Minibinder variants against an Odoribacteraceae DUF2867 domain-containing protein

Target sequence: MMKQERHNSNLINRYLPADYQDSFRVEISTEEAITPEEFLDMAFNQSPGWVNWLFKLRDVLVKPLGLDSGPRLIDSIQEKDANEIIFGIPDKHLSFHASLWCGKWEAGRQILEITTVVKYNNWLGRCYFFVVEPFHRILMKATLKRIAKKRGKK

Starting binder: DEKEEYRRLTRFFIRAMISAIYEMLEYVKEQNDDDDDDDDDDDEFERDLEAVRKFADYLIELEKSGFEWSVEELAKAQRFMLSAMAFGPL

All structures and binding effects described here were computed, not measured.

1. Gly88→Leu changed a binder loop residue that only grazed target Leu73. The variant's complex was predicted to be tighter than the starting one, and it became the incumbent. The pose shifted and Leu88 rested against target Phe135. The leucine probably buried hydrophobic surface that glycine could not cover.

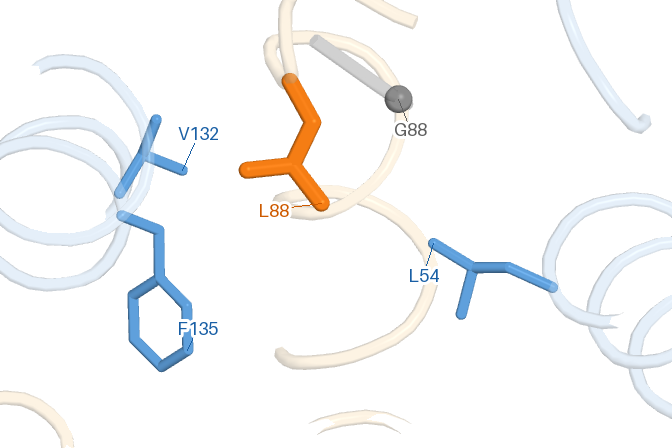
Gly88→Leu near target Leu54, Val132 and Phe135, with the old side chain gray, the new one orange and target residues blue. Here and below, any dashes link polar atoms that lie close in one sampled model; the text counts only contacts that most of the models share.

2. Phe12→Val/Asp39→Glu/Asp48→Gln spanned two helices and a loop. Phe12 had touched target Leu57, Asp39 had no stable partner, and Asp48 lay against target Pro134 and formed a salt bridge with target Arg137. With these substitutions, the modelled hold loosened greatly, and the incumbent stayed. No reliable pose emerged. Losing the charge at 48 or the aromatic bulk at 12 could have been responsible.

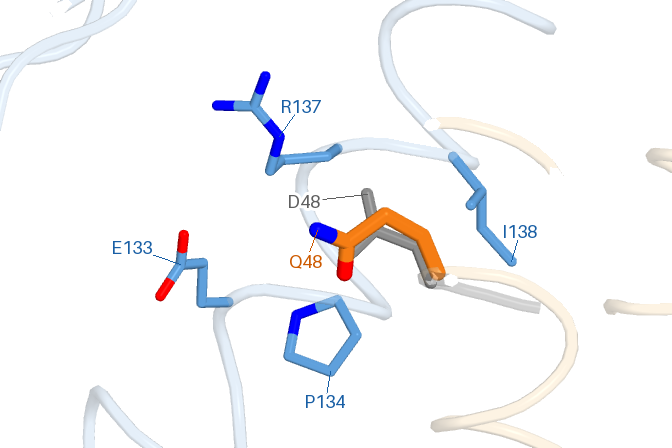
Asp48→Gln near target Glu133, Pro134, Arg137 and Ile138.

3. Phe13→Asn/Ala20→Gln/Glu23→Pro altered helix 1, where the old residues met target Leu61, Leu54 (faintly) and Trp50, respectively. Predicted affinity fell sharply, and the variant was dropped. In a shifted pose, Asn13 and Gln20 only brushed the target and Pro23 had no lasting contact. Polar amides suit this hydrophobic surface poorly and proline disrupts helices, so any of the three may have contributed.

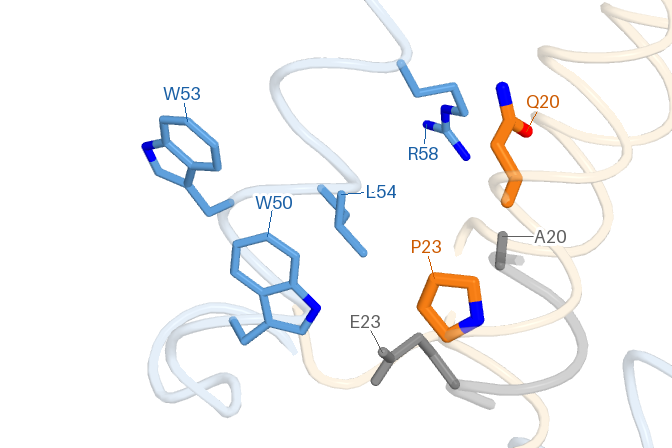
Ala20→Gln and Glu23→Pro near target Trp50, Trp53, Leu54 and Arg58.

4. Leu25→Asn/Ala51→Asn/Pro89→Met replaced a helix 1 residue that skimmed target Ile138, a helix 2 residue on target Pro134, and a loop proline against target His136, Leu139 and Met140. Introducing them greatly decreased computed affinity, so none was kept. Asn25 lost contact, Asn51 stayed on Pro134, and Met89 lay on target Phe55 instead. The proline may have shaped the terminal loop, though two asparagines could also have weakened the helices.

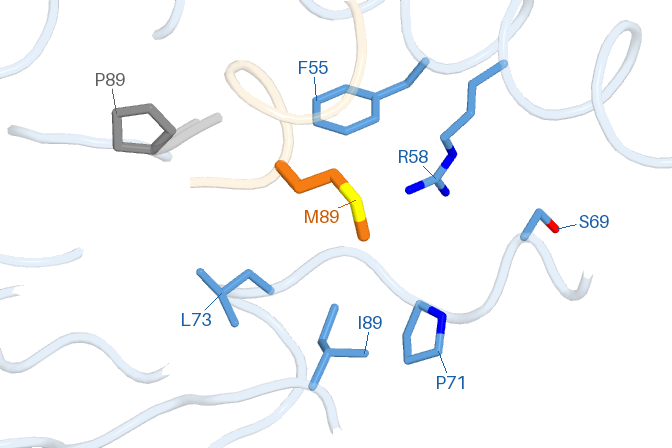
Pro89→Met near target Phe55, Arg58, Leu73 and Ile89.

5. Glu23→Ala/Phe80→Ile/Phe87→Tyr changed a contact with target Trp50 and two helix 3 aromatics. Phe80 had covered target Leu124, Cys127, Tyr128 and Val131, while Phe87 nestled among target Ile89, Asp91, Leu94, Phe96, Tyr128 and Val132. Bearing these substitutions, the binder was predicted to bind less strongly, and the incumbent remained. Ala23 still reached Trp50, but Ile80 had no consistent partner and Tyr87 retained only Phe96 and Val132. Isoleucine was probably too short, and the tyrosine hydroxyl may have been unwelcome in a largely nonpolar pocket.

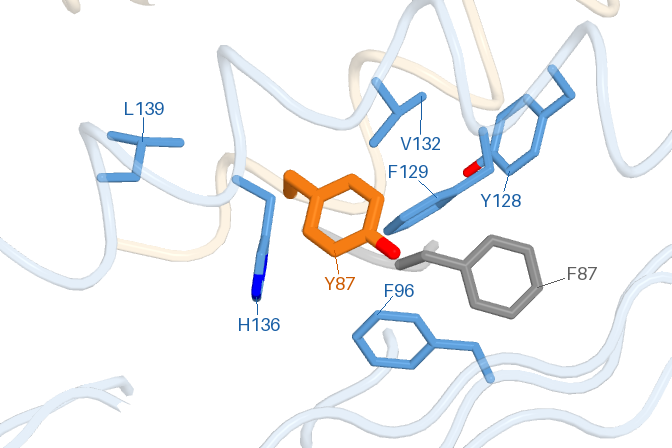
Phe87→Tyr near target Phe96, Tyr128, Val132 and Leu139.

6. Tyr27→Trp enlarged a helix 1 residue that touched target Leu139 and Ala142 and hydrogen-bonded to target Thr143 and Arg146. Modelling left the binder about as potent as the incumbent, which was retained. Trp27 lay against all four and reached target Pro48 and Trp50, but made neither hydrogen bond. Broader packing apparently offset the lost polar interactions.

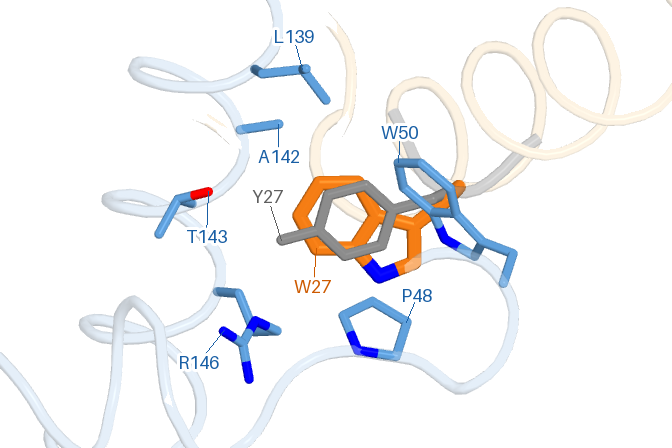
Tyr27→Trp near target Pro48, Trp50, Leu139, Ala142, Thr143 and Arg146.

7. Met24→Tyr/Glu30→Tyr/Gln31→Asp also fell in helix 1. Met24 had sat among target Trp50, Phe135 and Leu139, Glu30 grazed target Lys149, and Gln31 rested on target Ala142 and Arg146. The predicted complex was much weaker than the incumbent's and was set aside. Tyr24 added a hydrogen bond to the Phe135 backbone, Asp31 paired with Arg146, and Tyr30 found no partner. However, the pose shifted, binder Tyr27 left target Leu139 and Thr143, and binder Val28 left Ala142. The rigid ring at 24 may have displaced the helix.

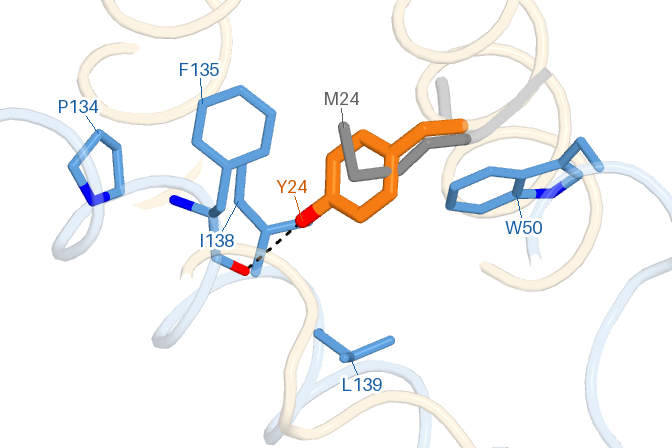
Met24→Tyr near target Trp50, Phe135, Ile138 and Leu139.

8. Tyr27→Lys/Phe55→Gln/Phe87→Tyr changed an aromatic in each helix. Tyr27 had faced target Leu139, Ala142, Thr143 and Arg146, Phe55 covered target Val131 and Phe135, and Phe87 occupied the pocket around target Leu94 and Phe96. The expected hold on the target loosened greatly, leaving the incumbent in place. There was no dependable pose to inspect. Plausibly, all three sites became too polar, and Lys27 may also have been repelled by Arg146.

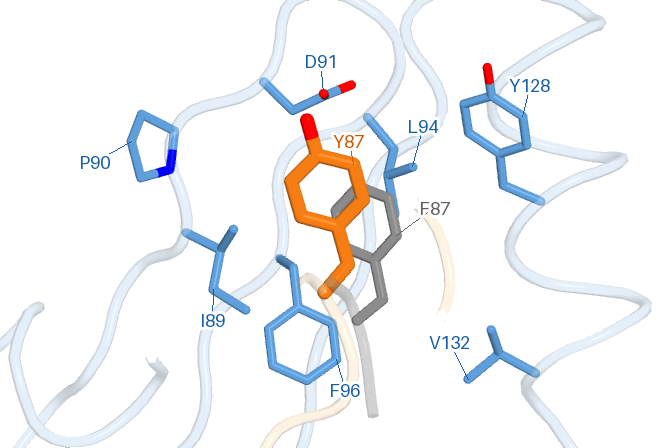
Phe87→Tyr near target Ile89, Asp91, Leu94 and Phe96.

9. Ala16→Trp/Met17→Leu/Leu90→Trp altered helix 1 and the last residue. Ala16 had brushed target Trp53 and Leu57, Met17 had no regular contact, and Leu90 touched target Val51, Phe55 and Leu139. Predicted affinity stayed roughly flat, and the substitutions were not adopted. Trp16 spread over target Leu54, Phe55, Leu57 and Arg58, Trp90 met target Phe55, Arg58 and Arg72, and Leu17 remained unengaged. The pose shifted and binder Phe80 and Met85 lost contacts, so the larger rings seemed to trade one interaction for another.

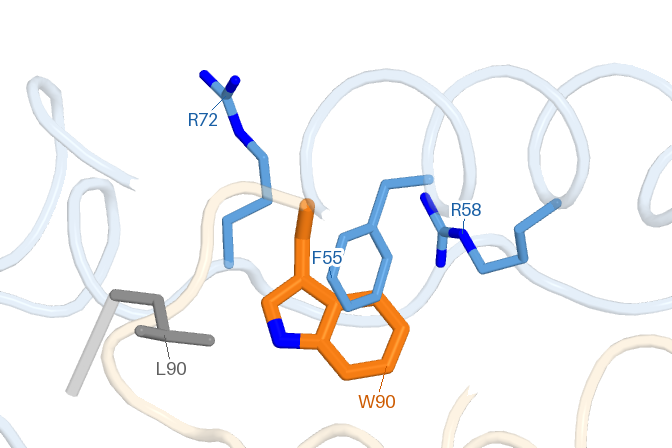
Leu90→Trp near target Phe55, Arg58 and Arg72.

10. Tyr27→Trp/Asp41→Asn/Ser83→Lys revisited the tyrosine bonded to target Thr143 and Arg146. Asp41, in helix 2, had grazed target Lys141, and Ser83, in helix 3, touched target Tyr128. Introducing the three increased computed affinity, and this variant became the incumbent. Trp27 packed much as in variant 6, Asn41 remained marginal, and Lys83 kept Tyr128 while forming a salt bridge with target Asp91. Since Trp27 alone had been neutral, that charge pair was a plausible source of the gain, although it was never tested separately.

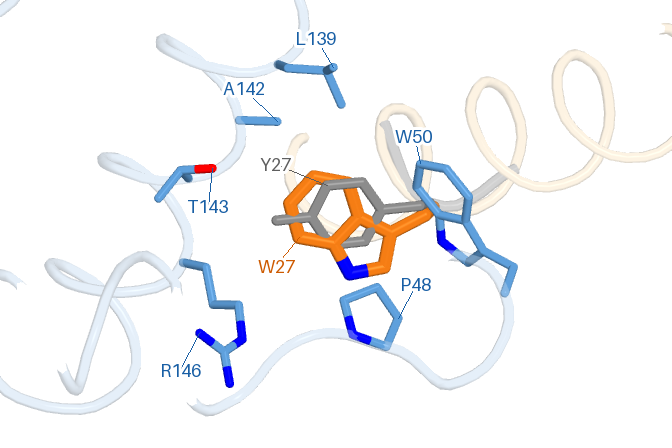
Tyr27→Trp near target Pro48, Trp50, Leu139, Ala142 and Arg146.

11. Ala16→Ser/Ser19→Gly/Asp35→Ser changed two small helix 1 residues and one in the acidic loop. Ala16 had touched target Leu57, Ser19 skimmed target Trp53, and Asp35 had no steady partner. Bearing these substitutions, the binder was predicted to bind more strongly, and all three were carried forward. Ser16 reached both Leu57 and target Leu61, Gly19 made no lasting contact, and Ser35 brushed target Lys145. Binder Gln31 also gained a hydrogen bond to target Lys149. These modest changes did not clearly explain the improvement.

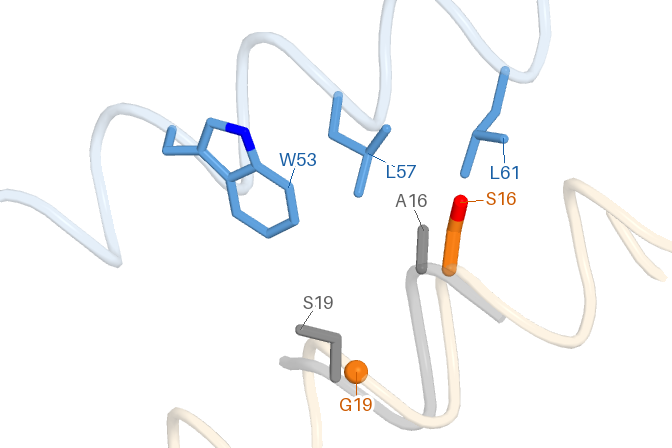
Ala16→Ser and Ser19→Gly near target Trp53, Leu57 and Leu61.

12. Asp48→Tyr/Leu49→Val/Arg79→Met replaced the salt-bridge partner of target Arg137, its neighbor on target Ile138, and a helix 3 residue against target Leu67. The model rendered this binder far less potent than the incumbent, and it was discarded. No convincing pose was found. As in variant 2, position 48 had lost its charge, though valine's shorter reach and lower helix propensity could also have mattered.

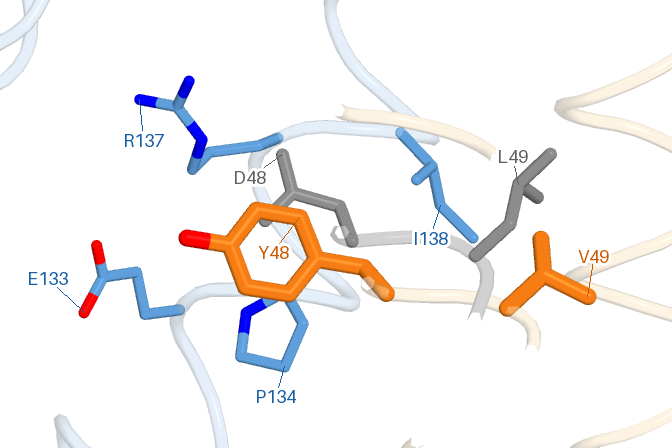
Asp48→Tyr and Leu49→Val near target Pro134, Arg137 and Ile138.

13. Phe13→Met changed a helix 1 residue lying on target Leu61. The complex was predicted to be about as tight as the incumbent's, so Phe13 stayed. Met13 touched both Leu61 and target Leu57. A flexible hydrophobic side chain apparently served as well as a ring, consistent with the weak contact made by polar Asn13 in variant 3.

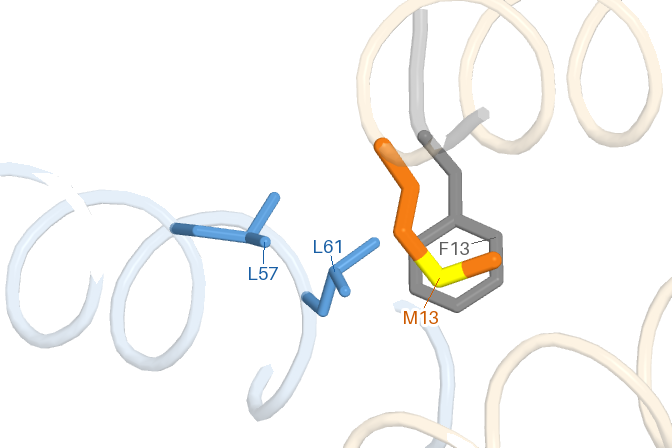
Phe13→Met near target Leu57 and Leu61.

14. Asp48→Pro changed only the helix 2 residue that met target Pro134 and Arg137. With it present, the modelled hold loosened drastically, and the incumbent stood. No trustworthy pose was obtained. All three replacements at 48 removed the acid, suggesting that the salt bridge mattered. However, proline could also have distorted the helix, and the other two came with further substitutions.

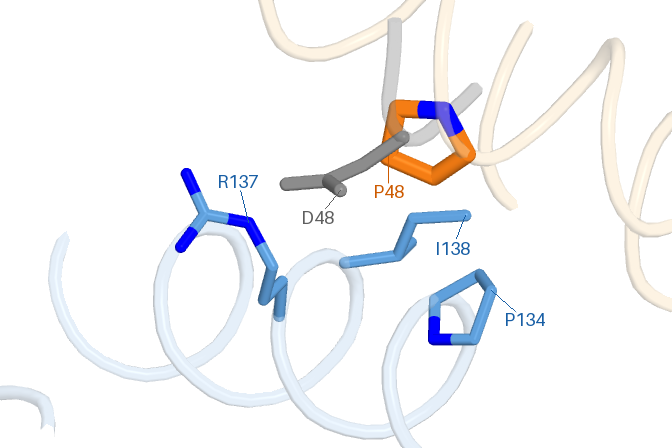
Asp48→Pro near target Pro134, Arg137 and Ile138.

15. Ser16→Ala/Ala20→Ile/Leu74→Met altered helices 1 and 3. Ser16 had touched target Leu57 and Leu61, Ala20 grazed target Leu54, and Leu74 rested on target Leu65. Predicted affinity was essentially level, and the incumbent was kept. Ile20 packed against target Trp53, Leu54 and Leu57, while Ala16 retained only Leu57 and Met74 lost contact. Gains and losses may have cancelled.

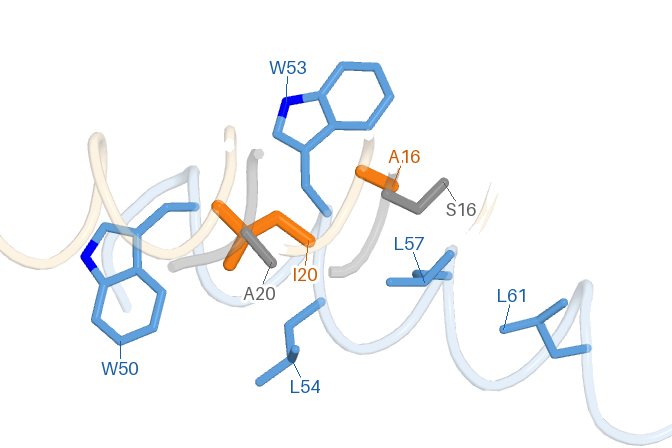
Ala20→Ile and Ser16→Ala near target Trp53, Leu54, Leu57 and Leu61.

The best design was variant 11, carrying Ala16→Ser/Ser19→Gly/Tyr27→Trp/Asp35→Ser/Asp41→Asn/Ser83→Lys/Gly88→Leu. It was predicted to bind far better than the starting binder, with a confidently modelled interface.

Final binder: DEKEEYRRLTRFFIRSMIGAIYEMLEWVKEQNDDSDDDDDNDDEFERDLEAVRKFADYLIELEKSGFEWSVEELAKAQRFMLKAMAFLPL

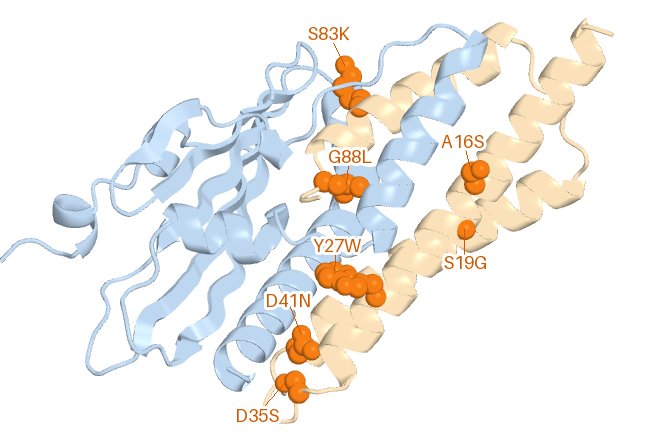
The final complex, with the target pale blue, the binder pale orange and side chains that differ from the start as orange spheres.

The predictions favored broad hydrophobic coverage of this target. Binder Ile21, Met24, Val52, Phe55 and Leu88 gathered around target Phe135, and leucine in place of glycine at 88 was the only gain traced to a single substitution. Binder Phe80 covered target Tyr128 and Val131, Phe87 filled the pocket by target Leu94 and Phe96, and Pro89 lay on target Leu139 and Met140. Either Tyr or Trp suited binder position 27, and either Phe or Met suited position 13.

Around that core, the predictions favored complementary charges: binder Asp48 against target Arg137 and, more tentatively, binder Lys83 against target Asp91. They disfavored variants that removed Asp48, put proline into a helix, or made hydrophobic contact positions more polar, including Tyr at 24 or 87, although most of this evidence came from combined substitutions. Extra bulk at binder positions 16, 20 and 90 brought no net predicted gain in the combinations tried.